Researcher: A phenylalanine sits on a strand of our target, a bacterial two-component response regulator, beside a helix bearing both hydrophobic and acidic residues.

The target sequence is: MKILIVEDDISFATSMKKSIQTWGHKVEKSKTGKAALKKIQQEKFDLVLLDIYLPDYKGYELIPQFKAIWPDIGIVTMTHHNYKNLELRVRQQKILFYMIKPFKTEELKVLLDHISQKCF

The starting antibody Fv is: VH: QVQLQESGPGLVKPSETLSLTCTVSGGSVSFSIFYWGWIRQPPGKGLEWIGSILATGDTYYNPSLKSRVTISVDTSKNQFSLKMNSMTAADTAVYYCARGIALTFFGSGYIGGSPFEYWGQGTLVTVSS VL: QSALTQPPSVSGAPGQRVAISCTGSSANIGAGGEVHWYQQLPRTAPKLLIYGNSNRPSGVPDRFSGSQSGTSASLVITGLQPEDEADYFCQSYDDIQDYPVFGTGTKVTVL

Here is the predicted structure of the unmutated complex.
Amino acid sequence: MKILIVEDDISFATSMKKSIQTWGHKVEKSKTGKAALKKIQQEKFDLVLLDIYLPDYKGYELIPQFKAIWPDIGIVTMTHHNYKNLELRVRQQKILFYMIKPFKTEELKVLLDHISQKCF
Amino acid sequence: QVQLQESGPGLVKPSETLSLTCTVSGGSVSFSIFYWGWIRQPPGKGLEWIGSILATGDTYYNPSLKSRVTISVDTSKNQFSLKMNSMTAADTAVYYCARGIALTFFGSGYIGGSPFEYWGQGTLVTVSS
Amino acid sequence: QSALTQPPSVSGAPGQRVAISCTGSSANIGAGGEVHWYQQLPRTAPKLLIYGNSNRPSGVPDRFSGSQSGTSASLVITGLQPEDEADYFCQSYDDIQDYPVFGTGTKVTVL
């Protein structure tokens, strides 16, 4: 898959990119919502790993904009905050998964394997 | 390979509480991308979903059973469990535990639309005096 | 809640085609709920056979196929084999309450 990581934590984003590349995916990263929108306008991504809290956007404000450009784009949101009302609000935007940080590298691999193989 | 195994009593007296445990091997109950379900089948009849749980502790129950069902997860033992109160003869069934995927690309936008990809062998629970 | 309706039984000789219907409503299949199918061999647990209306998991023969139209779905078995004698259940979800619903089940008999 071609994957975009949208994450302002440089160390975490770099660690994820390295792991995902070793699993055989093409990976790019963006630190801001504006940078992510620019990349999505320029090329097709299969999946976005989207931090909910970015320096310039709430990540869930970007989901409708990404889907307006690529209707079939997959979205996995990431957050440190496990707030039920936030999760419900985000899930209404037809995301694939709402992921709570921190998560194990093994869990991310299993998630991406299922998404790329469509569960099986 | 992921394997699921039900354990618990095969006989329960009327009005008592059923307690079943599902032990998972070859996979982790702590991964939030999976949800863990209980499904039952009365002898010679169809499948009925009882409820499901995520590793986060979030639970989803069949509305017709919700008042007497509790599902829990124990990540330290890699297990999840079913308690069902006030058992009656109508609750006699084979009880299965199963793993589903908590992904929403099956057209629902919610996890309840996902398939159950792995099932336990099932355990018969008879409700009798 | 309402189960999805399936015929109680269908039968065919080896090599024949059989079809199993799964009838739902606007609250489940008609609301965009995708349909999954399970094969349950005698005295065994259900096994996922078809998911997302028409996709086969690895290891499921291509003689099994699924489709969906309107408020209904269909499982077709071509080239019927003796080992296909089993119970078959469909699954979708209730759009109002967001939980899985199963079909009533169909026994396939190989003559």

Modeller: That residue is Phe97. All structures and binding effects here are inferred by computation, not observed. H: and L: mark the antibody's heavy and light chains, target residues have no prefix, and numbering runs sequentially along each chain.

Researcher: In CDR-H3, H:Leu103 rests against Phe97 and Leu111, and H:Phe105 against Leu96, Lys118 and Cys119. What does H:Leu103Met + H:Phe105Pro do to affinity?

Modeller: It reduces predicted affinity, so the starting design remains our reference, the best so far. No reliable bound arrangement emerges. Proline removes an aromatic ring and restricts the backbone, which may disturb the loop, but methionine could share the blame.

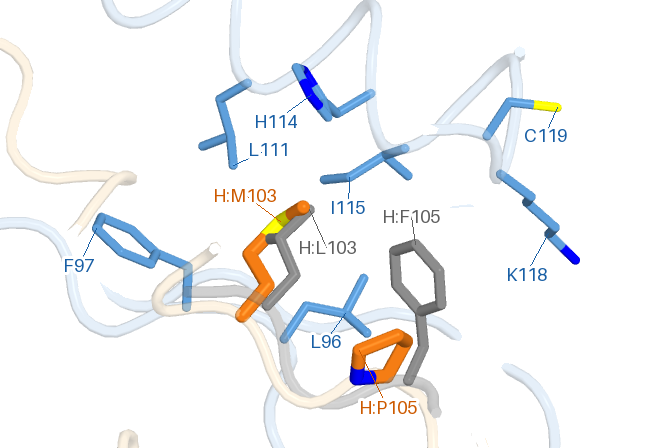
H:Leu103Met + H:Phe105Pro near Leu96, Phe97, Leu111 and Lys118, with old side chains gray, new ones orange and target residues blue. Here and below, any dashes link polar atoms that lie close in one sampled model; the text goes by what most predictions agree on, which may be fewer bonds.

Researcher: Also in that loop, H:Arg99 grazes His114 and H:Ser108 grazes Lys94. Suppose we swap in H:Arg99Leu + H:Phe105Leu + H:Ser108Trp. Is that an upgrade?

Modeller: No, a predicted downgrade. The candidate cannot be placed with confidence. Leucine may be a poor substitute for the ring against Leu96, though the three effects are inseparable.

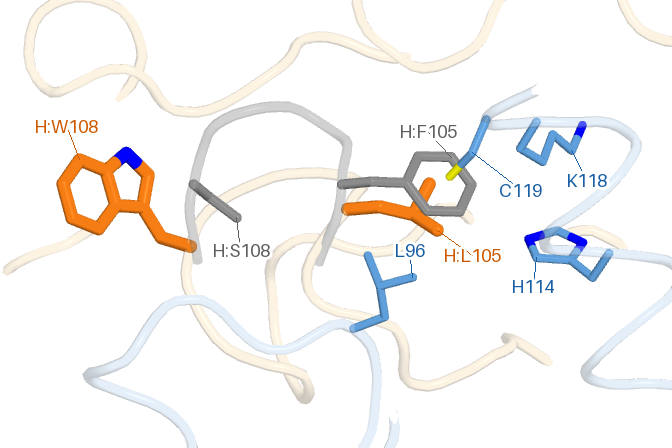
H:Phe105Leu + H:Ser108Trp with Leu96, His114, Lys118 and Cys119.

Researcher: Neighbouring H:Phe106 has no lasting target contact. Would H:Phe106Tyr be preferred over the reference?

Modeller: No, neither is predicted to bind better. Tyrosine brushes Lys94 and H:Tyr110 gains contact with Arg91, apparently too little to matter.

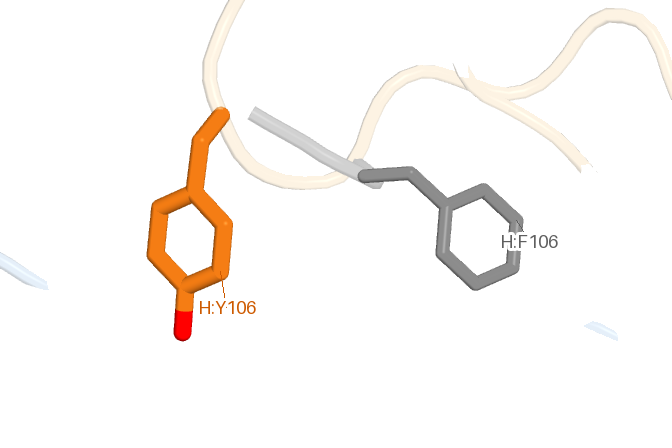
H:Phe106Tyr, with the old binder overlaid on the new pose and no target residue near enough to draw.

Researcher: H:Phe31, in CDR-H1, lies against Lys104, Glu106 and Glu107. How does H:Phe31Trp + H:Arg99Ser + H:Phe105Ala affect affinity?

Modeller: Computed affinity falls, and the binding geometry is uncertain. Every candidate replacing H:Phe105 has lost ground, suggesting that its ring matters, although none changes it alone.

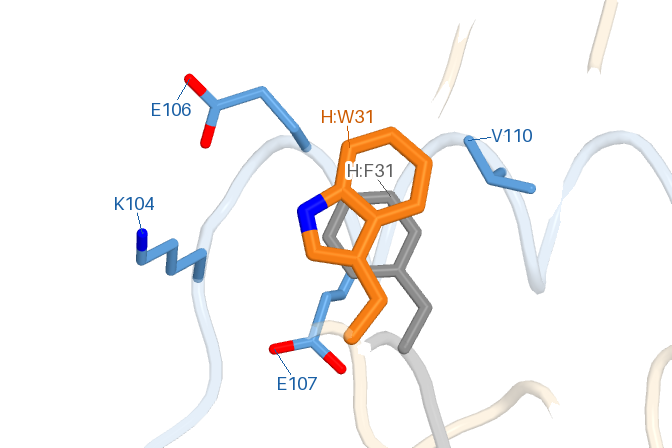
H:Phe31Trp with Lys104, Glu106, Glu107 and Val110.

Researcher: H:Ile101, in CDR-H3, leans on His114. Would swapping in H:Ile101Trp be an upgrade?

Modeller: No, more of a wash in the predictions. Tryptophan reaches Val110 as well as His114, and H:Ile33 gains a backbone hydrogen bond to Glu107. Accommodating the bulk may offset those gains.

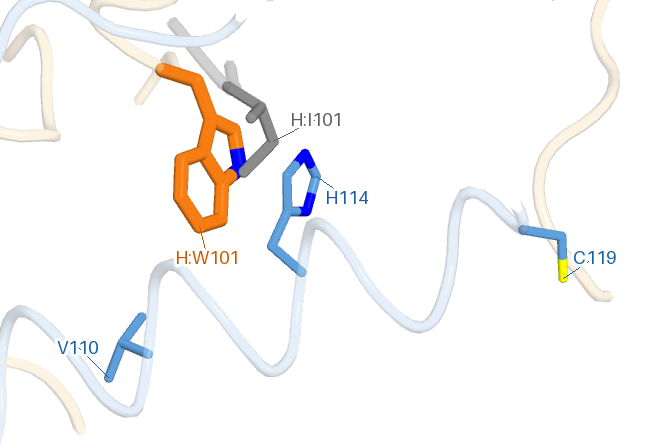
H:Ile101Trp with Val110, His114 and Cys119.

Researcher: H:Thr104, in the same loop, hydrogen-bonds to the backbones of Ile95 and Leu96. Would H:Thr104Asn + H:Phe106Gly be preferred over the reference?

Modeller: Yes, it is predicted to bind better and becomes the reference. Asparagine keeps both bonds and glycine makes no lasting contact, so the contacts don't explain the gain. Perhaps the loop settles more easily.

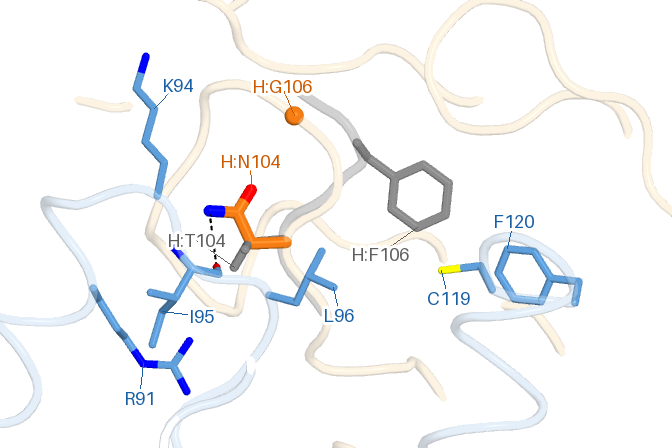
H:Thr104Asn + H:Phe106Gly with Arg91, Lys94, Ile95 and Leu96.

Researcher: H:Ile33, in CDR-H1, sits against Phe97, Val110 and Leu111, while H:Gly107, in CDR-H3, skims Lys94. What does H:Ile33Arg + H:Gly107Glu do to affinity?

Modeller: It sharply reduces predicted affinity, leaving no dependable pose. Burying arginine's charge in a hydrophobic patch is probably costly, and losing glycine's flexibility may add to that.

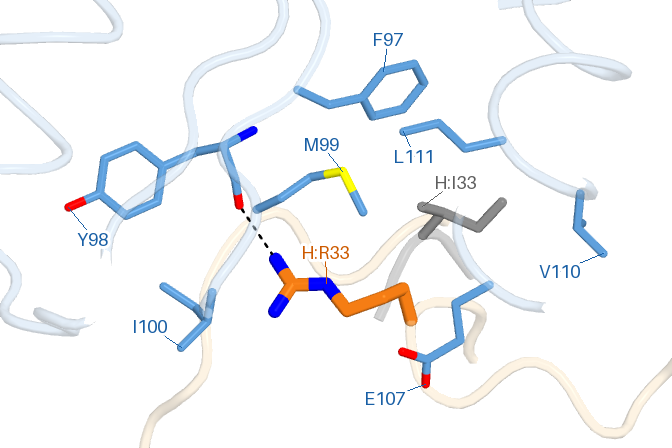
H:Ile33Arg with Phe97, Glu107, Val110 and Leu111.

Researcher: Next door, H:Ser32 hydrogen-bonds to Glu107 through both side chain and backbone. Suppose we substitute H:Ser32Gln. Is that an upgrade?

Modeller: Yes, a predicted upgrade, and it joins the reference. Glutamine keeps the backbone bond to Glu107, lies against Phe97 and Ile100, and hydrogen-bonds to Ile100's backbone. Its greater length probably lets it bridge helix and strand.

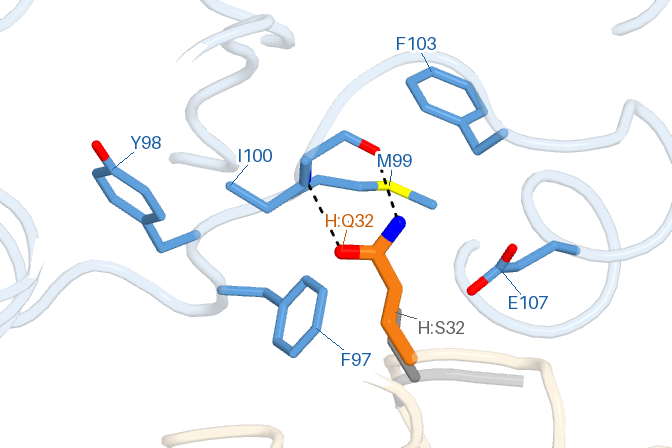
H:Ser32Gln with Phe97, Met99, Ile100 and Glu107.

Researcher: Back at the isoleucine on the Phe97 patch, would H:Ile33Phe be preferred?

Modeller: No, modelled binding is about equal, so isoleucine stays. The ring keeps the hydrophobic contacts and adds Glu107, but H:Phe34 loses Val110, which may cancel the benefit.

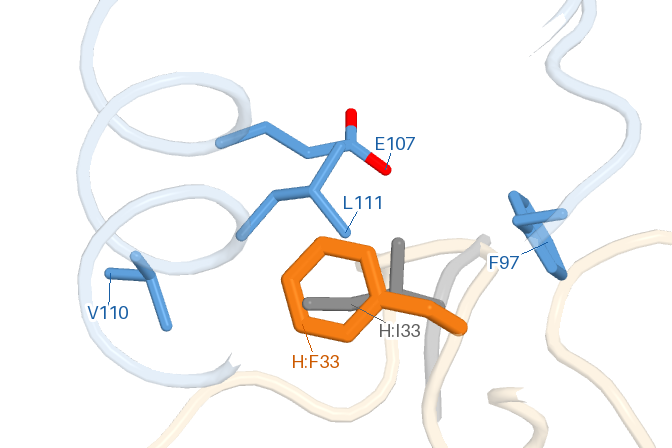
H:Ile33Phe with Phe97, Glu107, Val110 and Leu111.

Researcher: H:Pro115, in CDR-H3, touches Phe120. Framework residue L:Tyr51 contacts Lys118, Cys119 and Phe120, and hydrogen-bonds to Lys118's backbone. What does H:Ile33Val + H:Pro115Thr + L:Tyr51Trp do to affinity?

Modeller: Predicted affinity hardly moves, and the reference stands. Valine retains only Leu111, threonine has no stable contact, and tryptophan meets Gln117 and Lys118. A new hydrogen bond from H:Glu117 to His114 and a salt bridge from L:Glu34 to Lys118 may compensate for the lost packing.

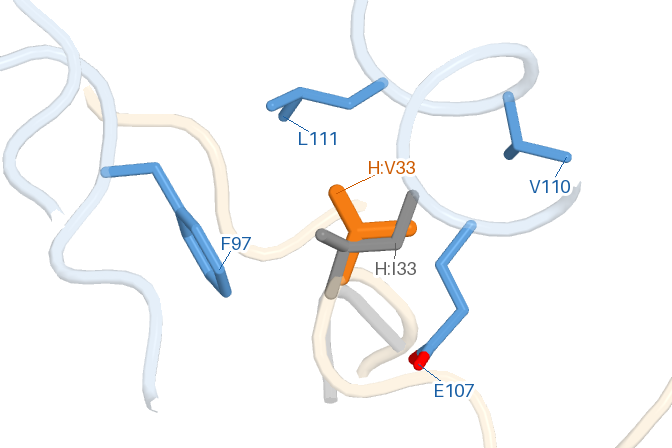
H:Ile33Val with Phe97, Glu107, Val110 and Leu111.

Researcher: H:Phe34, in CDR-H1, rests on Val110. Would H:Ile33Phe + H:Phe34Arg be an upgrade?

Modeller: No, a large predicted downgrade. H:Phe33 still covers Phe97, Val110 and Leu111, but arginine scarcely reaches Val110. Since H:Ile33Phe alone is neutral, arginine is the likely cause, replacing a ring with a charge beside a hydrophobic surface.

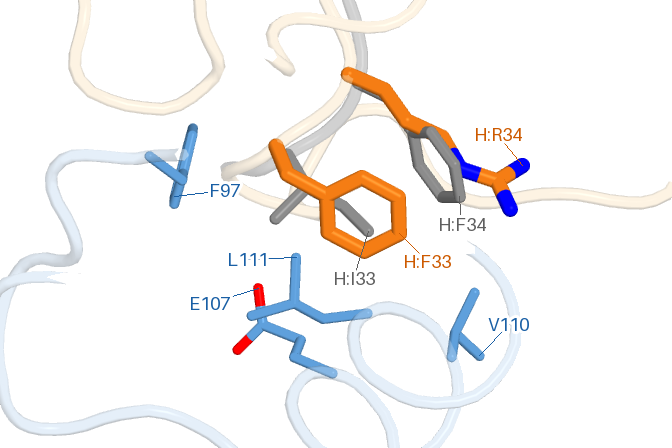
H:Ile33Phe + H:Phe34Arg with Phe97, Glu107, Val110 and Leu111.

Researcher: Returning to the leucine on Phe97 and Leu111 and the tyrosine bonded to Lys118, would H:Leu103Tyr + L:Tyr51Phe be preferred?

Modeller: No, the reference is expected to bind better. H:Tyr103 adds His114, H:Ile33 engages Glu107, and L:Glu34 pairs with Lys118. However, H:Phe105 loses Leu96, and L:Phe51 loses the hydrogen bond, only grazing Gln117 and Lys118. Either crowding in CDR-H3 or the missing light-chain hydroxyl could be responsible.

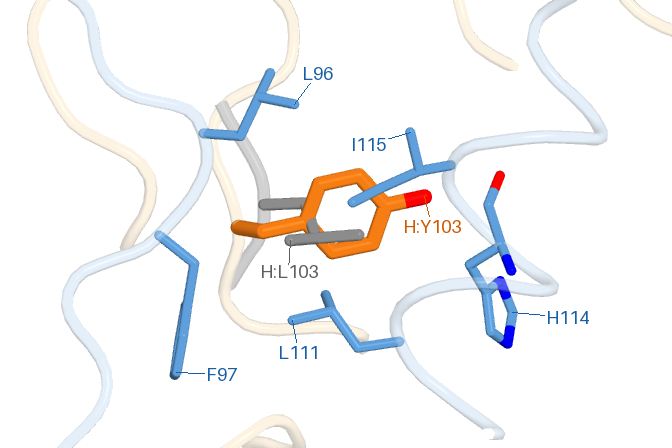
H:Leu103Tyr with Leu96, Phe97, Leu111 and His114.

Researcher: H:Phe31 now touches Glu106, Glu107 and Val110, with H:Ile33 still on its patch. What does H:Phe31His + H:Ile33Trp do to affinity?

Modeller: Computed affinity drops steeply, with no trustworthy placement. Tryptophan may be too large where phenylalanine fits, and the more polar histidine may pack less well along the helix.

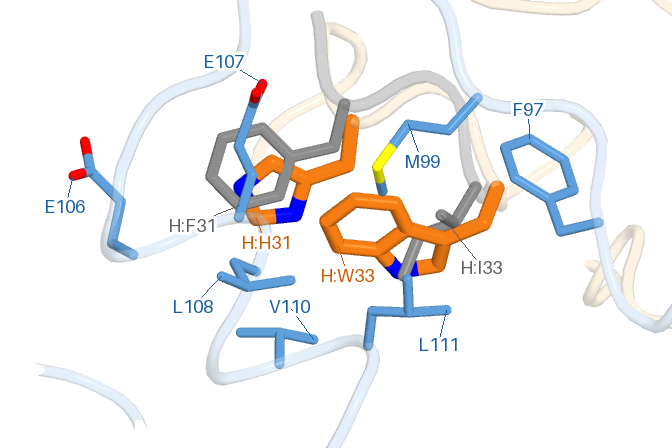
H:Phe31His + H:Ile33Trp with Phe97, Glu106, Glu107, Val110 and Leu111.

Researcher: Neither H:Thr56 in CDR-H2 nor L:Asn55 in CDR-L2 consistently touches the target. Suppose we introduce H:Ile33Phe + H:Thr56Ser + L:Asn55Lys. Is that an upgrade?

Modeller: Yes, a predicted upgrade, and all three enter the reference. Phenylalanine again adds Glu107, serine makes no lasting contact, and lysine just brushes Lys118. Because H:Ile33Phe alone is neutral, the gain seems to need at least one partner mutation, though the contacts don't show why.

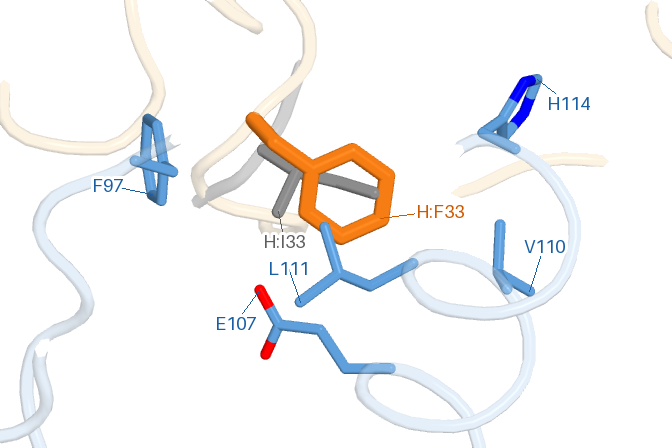
H:Ile33Phe with Phe97, Glu107, Val110, Leu111 and His114.

Researcher: In CDR-H3, H:Tyr110 now hydrogen-bonds to Glu87 and Arg91 and lies against the latter, while H:Ile101 still meets His114. Would H:Ile101Phe + H:Tyr110Pro be preferred?

Modeller: No, the reference is predicted to bind far better. Phenylalanine adds Leu111, but proline loses both hydrogen bonds and only skims Arg91. Packing also disappears between H:Leu103 and Leu111, H:Asn104 and Leu96, and H:Phe105 and Ile115. Since H:Ile101Trp is tolerated, proline distorting the loop is the likelier explanation, though it isn't isolated.

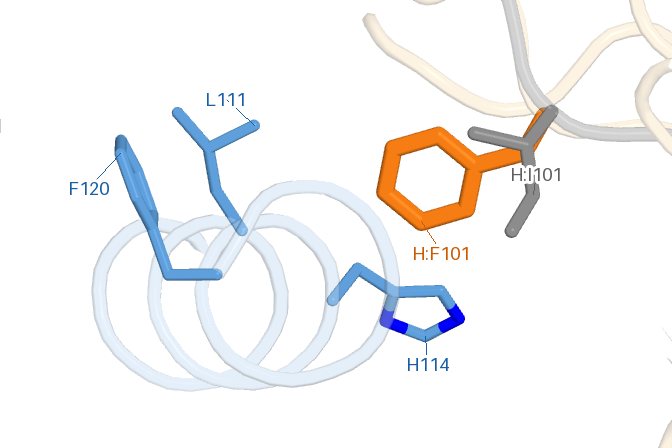
H:Ile101Phe with Leu111, His114 and Phe120.

Researcher: Which design is best overall?

Modeller: The one carrying H:Ser32Gln + H:Ile33Phe + H:Thr56Ser + H:Thr104Asn + H:Phe106Gly + L:Asn55Lys. It is predicted to bind far better than the start, with a confidently modelled interface.

Its sequence is: VH: QVQLQESGPGLVKPSETLSLTCTVSGGSVSFQFFYWGWIRQPPGKGLEWIGSILASGDTYYNPSLKSRVTISVDTSKNQFSLKMNSMTAADTAVYYCARGIALNFGGSGYIGGSPFEYWGQGTLVTVSS VL: QSALTQPPSVSGAPGQRVAISCTGSSANIGAGGEVHWYQQLPRTAPKLLIYGNSKRPSGVPDRFSGSQSGTSASLVITGLQPEDEADYFCQSYDDIQDYPVFGTGTKVTVL

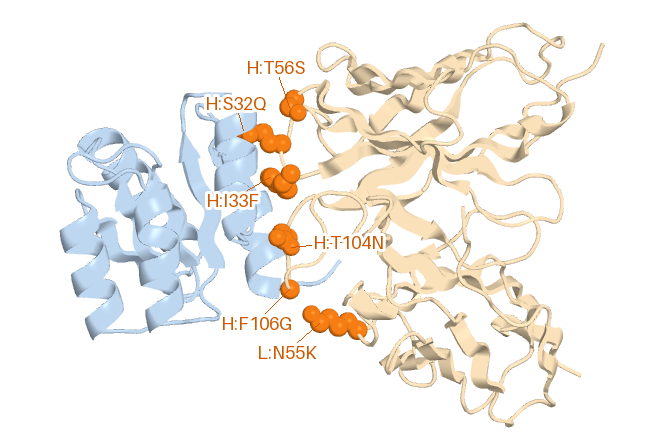
The final complex, with the target pale blue, the binder pale orange and side chains that differ from the start as orange spheres.

Researcher: What does this target want from a binder?

Modeller: The predictions favor hydrophobic cover over Phe97, Val110 and Leu111, supplied by H:Phe31, H:Phe33, H:Phe34 and H:Leu103. H:Ile101 extends it to His114, and H:Phe105 to Leu96, Ile115 and Lys118. Isoleucine or phenylalanine suits H:33, and H:101 tolerates tryptophan, but extra bulk alone brings no predicted gain at either.

Around that core, they favor polar partners: H:Gln32 reaching Ile100's backbone, H:Asn104 pairing backbone to backbone with Leu96, H:Tyr110 bonding to Glu87 and Arg91, and H:Asp58, never varied here, forming a salt bridge with Lys84. The glutamine has the clearest support, as the only mutation that improves predicted binding by itself.

They disfavor arginine at H:33 or H:34, tryptophan at H:33, replacing H:Leu103 or H:Phe105, and proline at H:110, though each of those warnings comes from combined mutations.